# Mutating a nanobody against a RelE/StbE family toxin

The target is a bacterial mRNA interferase toxin of the RelE/StbE family, from a type II toxin-antitoxin system.

Target sequence: MTVRYSRRFRKQFQKLPVKTQLQFERRFNLFLADPRHPMLNIHALSGKYDQSLSMSVSGDVRAIFERQKDRAEILLLAIGTHSQLY

Starting nanobody, numbered sequentially along the chain: QVQLVESVGGLVQPGDSLRLSCAASGPTSYLGSMAWFRQVPGKEREFVSHISFLGRTYYADSVEGRFTISRDSAKRTVYLQMNTLAPEDTAAYYCAASNLFPENRGNPEEYDSWGQGTLVTVSS

Backbone model:
Amino acid sequence: MTVRYSRRFRKQFQKLPVKTQLQFERRFNLFLADPRHPMLNIHALSGKYDQSLSMSVSGDVRAIFERQKDRAEILLLAIGTHSQLY
Amino acid sequence: QVQLVESVGGLVQPGDSLRLSCAASGPTSYLGSMAWFRQVPGKEREFVSHISFLGRTYYADSVEGRFTISRDSAKRTVYLQMNTLAPEDTAAYYCAASNLFPENRGNPEEYDSWGQGTLVTVSS
Repeated sequence: MTVRYSRRFRKQFQKLPVKTQLQFERRFNLFLADPRHPMLNIHALSGKYDQSLSMSVSGDVRAIFERQKDRAEILLLAIGTHSQLY
Repeated sequence: QVQLVESVGGLVQPGDSLRLSCAASGPTSYLGSMAWFRQVPGKEREFVSHISFLGRTYYADSVEGRFTISRDSAKRTVYLQMNTLAPEDTAAYYCAASNLFPENRGNPEEYDSWGQGTLVTVSS
């Protein structure tokens, strides 16, 4: 399993409150262990983020990522509130 | 599998600075969370510093304000800048890596890969 992140994701992540950063880390660990866990609210996106998945972090904060075709790689694309992402 | 190689340590005087580096090598472009631990003979490994793969940093109370961890992802290298060194900082320093976000960053068992260690001696 390879996990990478975009420059945009890194910049957005660094601007989040520390509590939200910690919550992302916990939710991402949960996703790696159980991708169908209900708390994650995983769903596919269309439009701007076509081919991407959304994962709940806390409140209205979500993380957007791609899962490569062979599932060997995850690319973290963006993180933020609904208004920041869309 | 990530292989970790620390830079050569050294013998320094109290108040001096020293910078350690840890280069990661292996078949993957992914580098997880990285940490520094240290060990004095006869004692358990002590947590020094941690940097998450997304850049958040953490420090043991004994080094906070004096040591700085940083990362250069392009070079696959993590650094430990050690300022205002004291004899109490004398130890073997180990670089460690985890492929996830450790729940307990101070627990050596949460790290999957370790360097061979490098000796830092602060004389009096």

All structures and binding effects here are computed rather than measured, and they may be mistaken.

Round 1. L54I+R56Y alters the nanobody's CDR2 loop, where Leu54 sits among the target's Tyr5, Phe9, Phe13 and Phe24, and Arg56 hydrogen-bonds to target Gln21 and touches Leu22. The pair is predicted to diminish binding, so the starting sequence remains the working design. No reliable pose emerges, and the effect of moving leucine's branch point cannot be separated from that of replacing arginine.

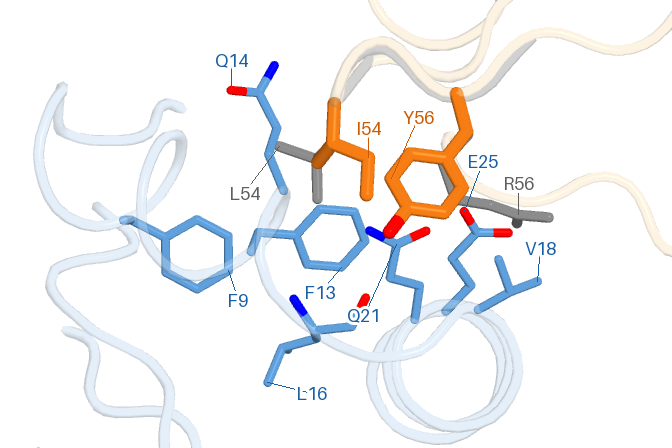
L54I+R56Y is laid onto the earlier pose, with old side chains in gray, new ones in orange and target residues, including Phe9, Phe13 and Gln21, in blue. Each close-up shows one of several predicted models, with close polar atoms joined by dashes; the description keeps to bonds found in a majority of the models.

Round 2. F53R replaces a CDR2 phenylalanine that lies against the target's Val3, Tyr5 and Leu76 and makes a backbone hydrogen bond to Tyr5. By the model, the variant is less likely to bind, and it is dropped. Its placement is uncertain, but a charged group is probably a poor match for this largely nonpolar surface.

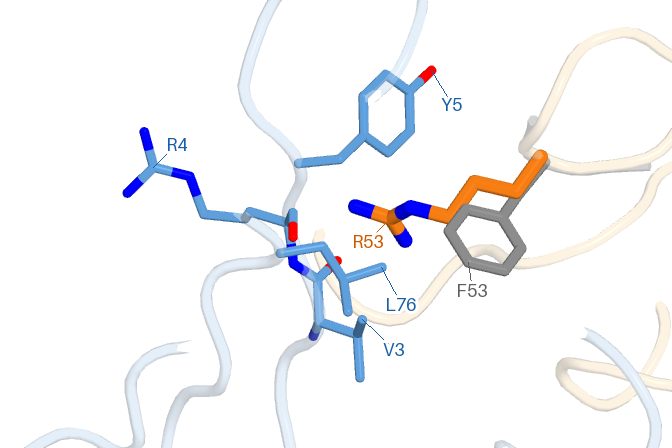
F53R is overlaid on the earlier pose beside target Val3, Arg4, Tyr5 and Leu76.

Round 3. F101K changes CDR3, where Phe101 rests on the target's helical residues Phe24, Glu25, Phe28 and Asn29, with a backbone hydrogen bond to Asn29. Predicted binding diminishes, and Phe101 stays. The model cannot place the variant with confidence. Lysine could in principle pair with target Glu25, but that seems not to make up for losing the ring.

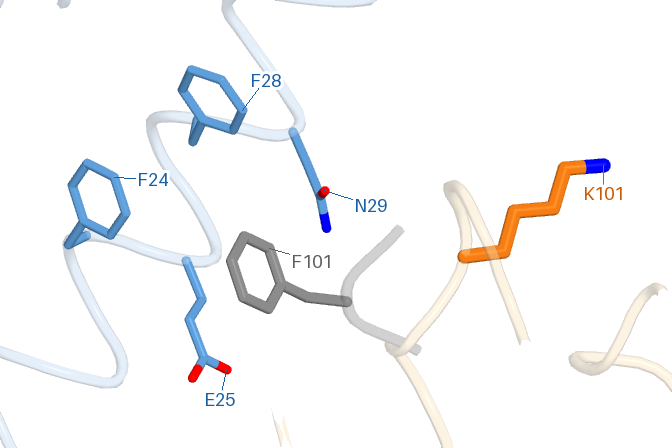
F101K is superimposed on the earlier pose with target Phe24, Glu25, Phe28 and Asn29.

Round 4. F101Y adds a hydroxyl to the same ring, next to the target's Phe24 and Phe28. The model rates this nanobody less likely to bind than the working design, and it is set aside. No dependable structure shows why, although the hydroxyl may need more room or a hydrogen-bond partner that the site does not offer.

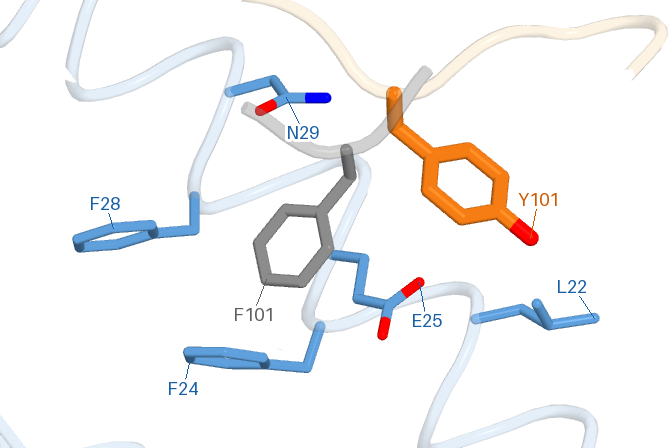
F101Y is shown with target Leu22, Phe24, Glu25, Phe28 and Asn29.

Round 5. S29D+S52G replaces two nanobody serines: Ser29 in CDR1 grazes the target's Thr2 and Arg4, and Ser52 in CDR2 just reaches target Glu25. Together they are predicted to diminish binding, and neither is kept. The pose is unresolved, and such light contacts do not explain the loss.

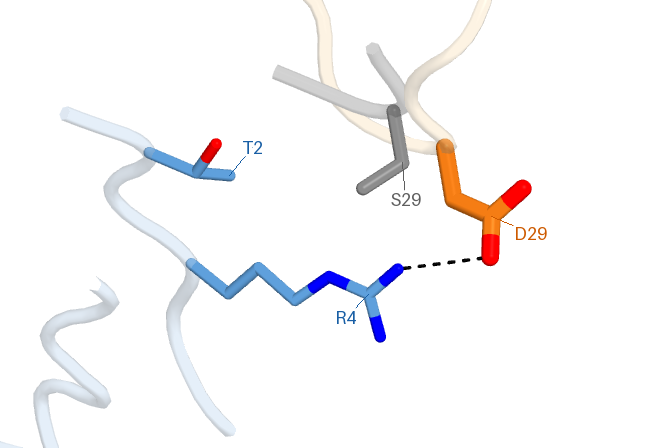
S29D appears beside target Thr2 and Arg4.

Round 6. L100Q puts a polar amide in place of a CDR3 leucine that touches the target's Leu32. Binding becomes less likely, by the model, so Leu100 is retained. There is no trustworthy pose to inspect, but glutamine would plausibly pay a cost for shedding water beside a nonpolar side chain.

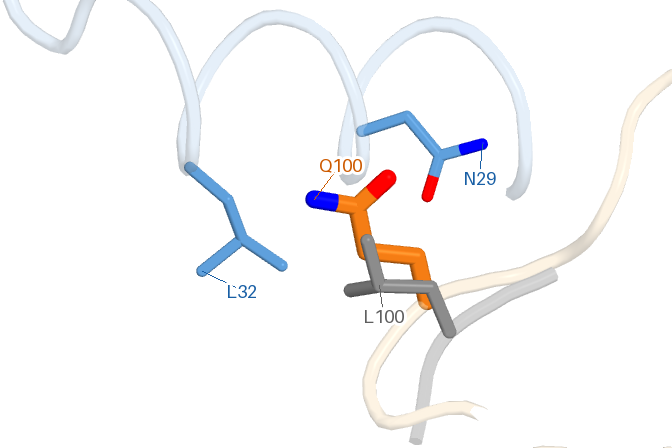
L100Q is drawn with target Asn29 and Leu32.

Round 7. F101R exchanges the CDR3 ring lying across target Phe24, Glu25, Phe28 and Asn29 for arginine. The mutation is predicted to diminish binding and is discarded. The complex has no well-defined arrangement. Arginine's tip is flat like a ring, but its charge presumably makes it a poor substitute here.

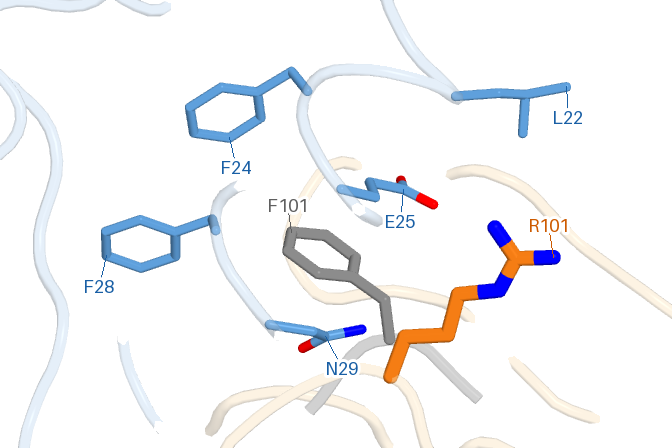
F101R is seen among target Leu22, Phe24, Glu25, Phe28 and Asn29.

Round 8. F101E places an acidic side chain where Phe101 meets that same target helix. This variant is less likely to bind, by the model, and the working design is unchanged. Again the pose is uncertain. Repulsion from target Glu25 may contribute, but since both charges fare poorly, loss of the nonpolar ring is the simpler inference.

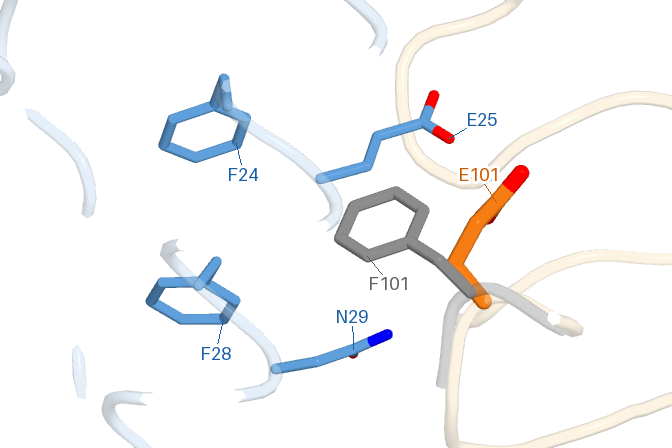
F101E is laid onto the earlier pose near target Phe24, Glu25, Phe28 and Asn29.

Round 9. L31I+L54F changes Leu31 in CDR1, which has no consistent target contact, and Leu54 in CDR2, which touches target Tyr5, Phe9, Phe13 and Phe24. The combination is predicted to boost binding and becomes the working design. Phe54 keeps those neighbors and also reaches target Phe28 and Leu76, while Ile31 still lacks a steady partner. The pose shifts: nanobody Tyr30 meets target Phe28 and Leu32, nanobody Ser52 hydrogen-bonds to target Glu25, and nanobody Phe53 loses its backbone bond to target Tyr5. A fuller fit in the aromatic cluster is a plausible cause, though neither mutation is tested alone.

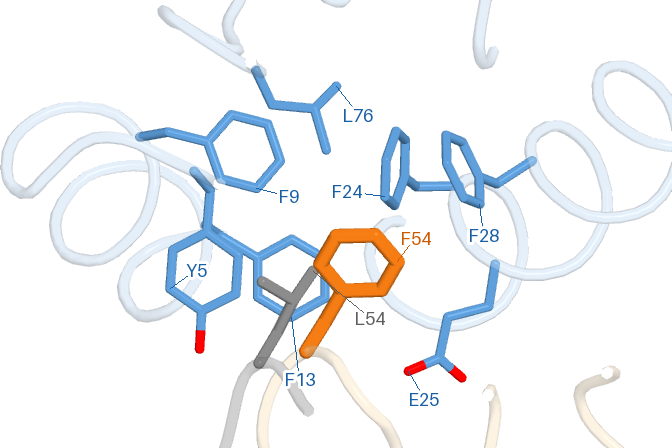
L54F is shown with target Tyr5, Phe9, Phe13, Phe24, Phe28 and Leu76.

Round 10. R56L replaces the CDR2 arginine, which now lies along the target's Phe13, Gln21, Leu22 and Glu25 and hydrogen-bonds to Gln21. By the model, the nanobody is far more likely to bind, and the mutation is carried forward. Leu56 contacts target Phe13, Gln21 and Glu25 without the hydrogen bond. The site probably rewards nonpolar contact, which leucine supplies with no charge to desolvate and less flexibility to give up.

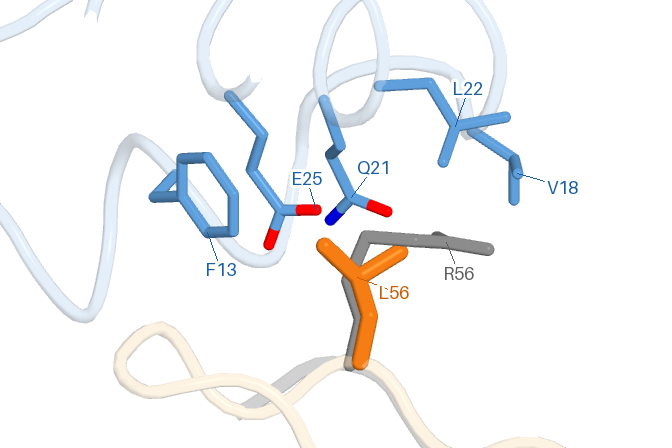
R56L appears with target Phe13, Val18, Gln21, Leu22 and Glu25.

Round 11. Y30E substitutes glutamate for the CDR1 tyrosine that nestles against the target's Met1, Val3, Phe28 and Leu32. It is predicted to diminish binding sharply, so Tyr30 stays. No convincing pose is found. These target neighbors are all hydrophobic and would likely offer a buried carboxylate little compensation.

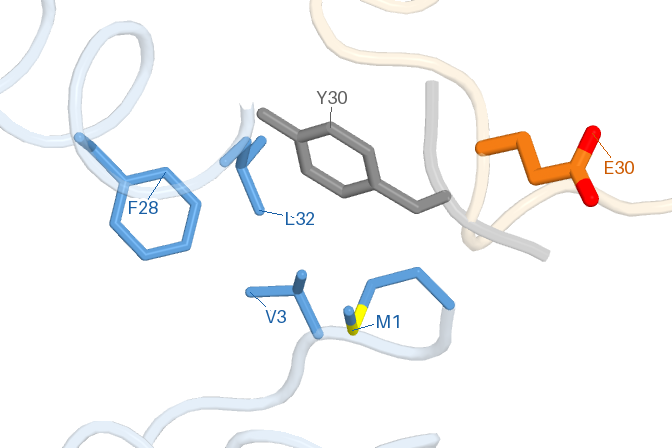
Y30E is drawn beside target Met1, Val3, Phe28 and Leu32.

Round 12. F54M puts a flexible chain in place of the CDR2 ring surrounded by target Tyr5, Phe9, Phe13, Phe24, Phe28 and Leu76. The model finds binding much less likely, and Phe54 is retained. Although the variant cannot be placed reliably, the result suggests that hydrophobicity alone is insufficient. A preference for a broad, rigid ring would also fit round 9.

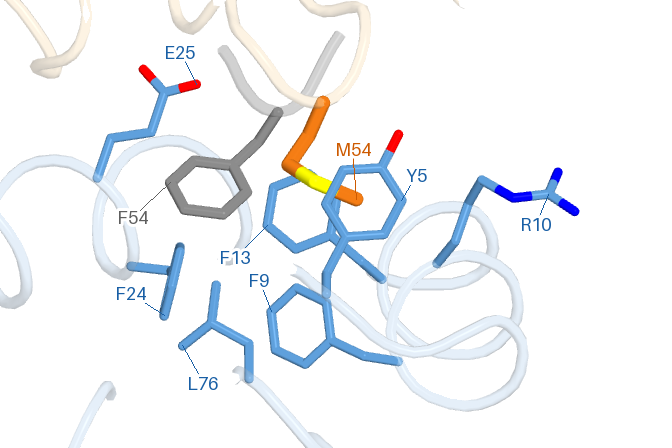
F54M is pictured with target residues including Tyr5, Phe9, Phe13, Phe24 and Leu76.

Round 13. S52I+L100P alters Ser52 in CDR2, which hydrogen-bonds to target Glu25, and Leu100 in CDR3, which now touches target Asn29. Predicted binding diminishes greatly, and both mutations are dropped. The nanobody adopts a different pose, with Ile52 against target Tyr5 and Pro100 against target Phe13 and Gln14. Losing the serine's hydrogen bond, adding bulk there or constraining CDR3 with proline could each be responsible.

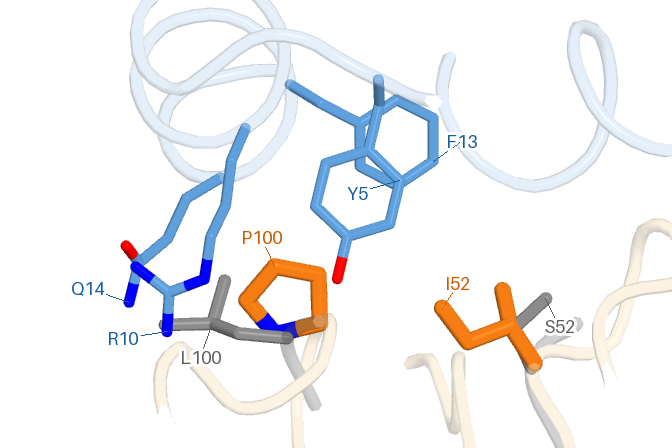
S52I+L100P is shown with the old binder laid onto the new pose, near target Tyr5, Arg10, Phe13 and Gln14.

Round 14. E103Y+R105W makes two charged CDR3 residues aromatic. Glu103 forms a salt bridge with the target's Arg26, while Arg105 only brushes target Leu22. The variant is far less likely to bind, by the model, and is not adopted. Its binding geometry is unclear. Loss of the salt bridge is a reasonable suspect, but the bulky tryptophan could matter too.

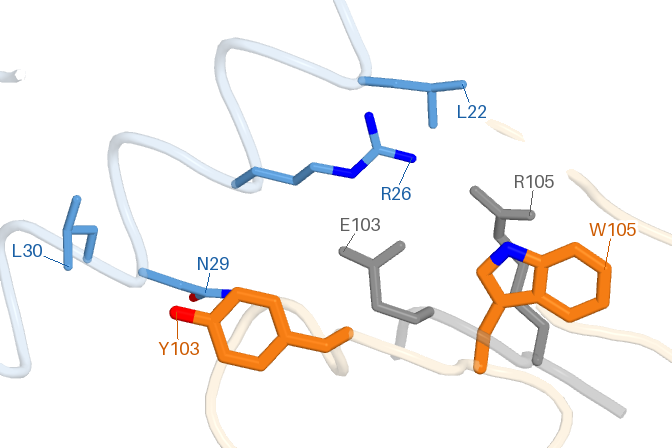
E103Y+R105W is seen with target Leu22, Arg26, Asn29 and Leu30.

Round 15. Y30R brings a positive charge to the CDR1 position that contacts target Met1, Val3, Phe28 and Leu32. The model predicts greatly diminished binding, and the working design stands. As with glutamate, no settled pose results, and the two outcomes together suggest that this hydrophobic patch disfavors charge of either sign.

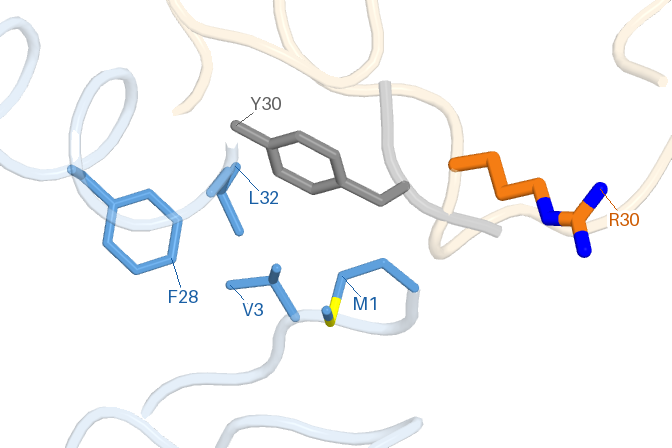
Y30R appears next to target Met1, Val3, Phe28 and Leu32.

Round 16. S29E+L56R changes Ser29 in CDR1, now hydrogen-bonded to the target's Thr2 and Met1 backbone, and restores arginine where Leu56 touches target Phe13, Gln21 and Glu25. Binding is much less likely, by the model, so neither is kept. In a different pose, Glu29 lies against target Arg4 and forms a backbone-to-backbone hydrogen bond with Tyr5, while Arg56 touches target Leu22. Undoing round 10 may account for much of the loss, though S29E could share in it.

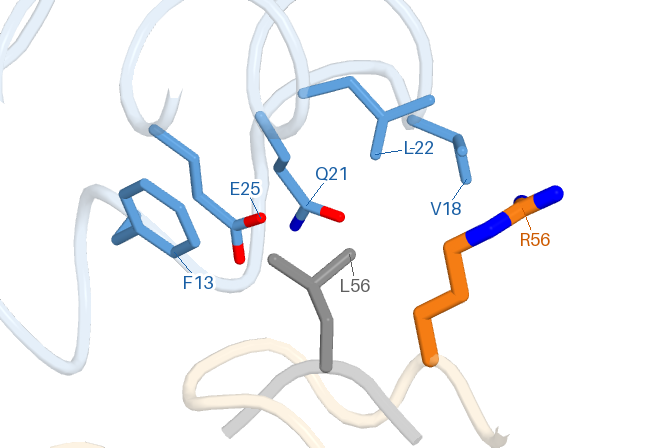
L56R is drawn with target Phe13, Val18, Gln21, Leu22 and Glu25.

Round 17. Y30F removes the hydroxyl from the CDR1 ring beside target Met1, Val3, Phe28 and Leu32. This is predicted to boost binding, and it joins the working design. Phe30 keeps all those contacts except Met1. Elsewhere, framework Lys75 gains a hydrogen bond to target Tyr5, and nanobody Leu100 and Glu103 gain packing against target Leu32 and Arg26, respectively. Nanobody Ser29 loses its hydrogen bonds to target Met1 and Thr2. The patch seems to prefer a wholly nonpolar ring, although the surrounding adjustments may also help.

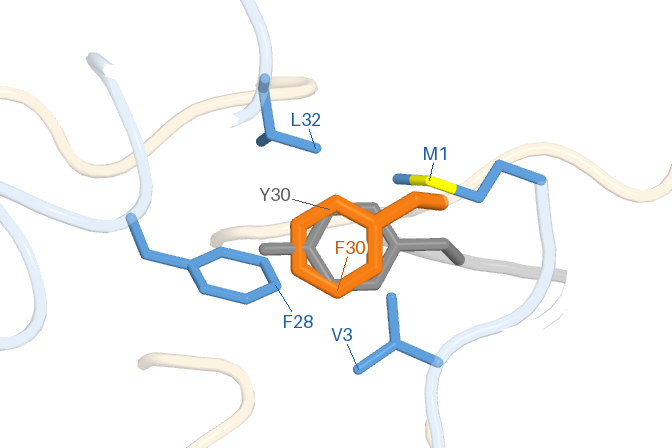
Y30F is shown among target Met1, Val3, Phe28 and Leu32.

Round 18. L100V shortens the CDR3 side chain resting on the target's Asn29 and Leu32. Predicted binding is essentially unchanged, and the working design keeps leucine. Val100 only skims those residues, so close packing here appears dispensable. Given glutamine's result in an earlier background, nonpolar character may matter more than reach.

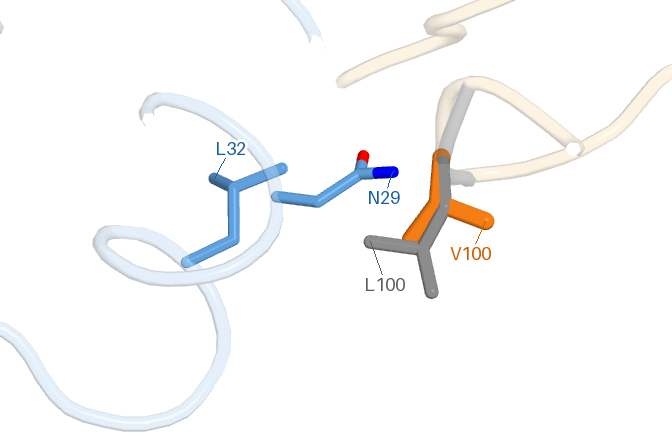
L100V is pictured beside target Asn29 and Leu32.

Round 19. F101L puts leucine in place of the CDR3 phenylalanine, which now contacts the target's Glu25, Phe28 and Asn29 and makes a backbone hydrogen bond to Asn29. The mutation is predicted to diminish binding and is left out. Leu101 keeps the same partners and the hydrogen bond. Nanobody Phe30 gains a backbone-to-backbone bond with target Met1, nanobody Phe54 reaches target Glu25, and nanobody Leu56 loses touch with target Leu22. These contacts do not readily explain the decline; a flat ring may simply fit the helix more closely.

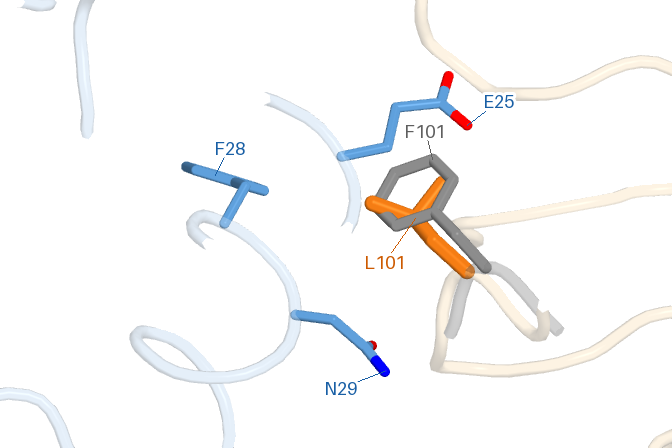
F101L appears with target Glu25, Phe28 and Asn29.

The best design overall is the working design from round 17, carrying Y30F+L31I+L54F+R56L. By the model, it is far more likely to bind than the starting nanobody, and its interface is predicted with confidence.

Final sequence: QVQLVESVGGLVQPGDSLRLSCAASGPTSFIGSMAWFRQVPGKEREFVSHISFFGLTYYADSVEGRFTISRDSAKRTVYLQMNTLAPEDTAAYYCAASNLFPENRGNPEEYDSWGQGTLVTVSS

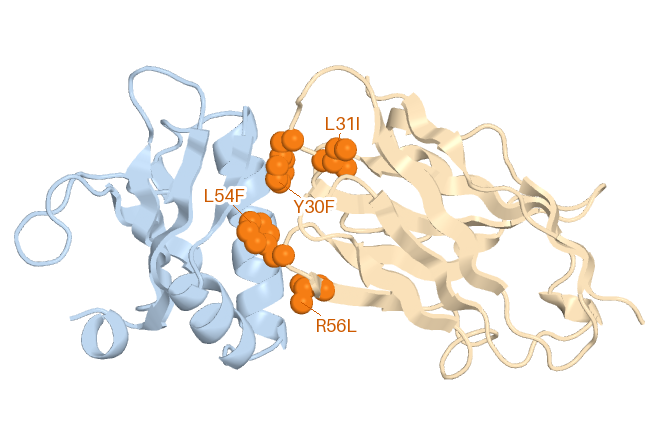
The whole final complex is shown with the target in pale blue, the nanobody in pale orange and the side chains that differ from the start as orange spheres.

The predictions favor a binder that covers this target's hydrophobic surface with phenylalanine rings. Nanobody Phe54 sits among target Tyr5, Phe9, Phe13, Phe24, Phe28 and Leu76, with Phe53 alongside on target Val3 and Tyr5. Nanobody Phe30 covers target Val3, Phe28 and Leu32, while Phe101 lies along target Glu25, Phe28 and Asn29. At binder position 56, leucine is strongly preferred to arginine, even at the price of a hydrogen bond, and position 100 accepts leucine or valine.

Polar links complete the modelled interface: binder Ser52, Lys75 and Glu103 pair with target Glu25, Tyr5 and Arg26, respectively. They seem worth preserving, although none is tested alone. The predictions argue against charge at binder positions 30 and 101, arginine at 53 or 56, and glutamine at 100. They also disfavor methionine at 54 and leucine or tyrosine at 101, which suggests that these sites select for the shape of the phenyl ring as well as its nonpolar character.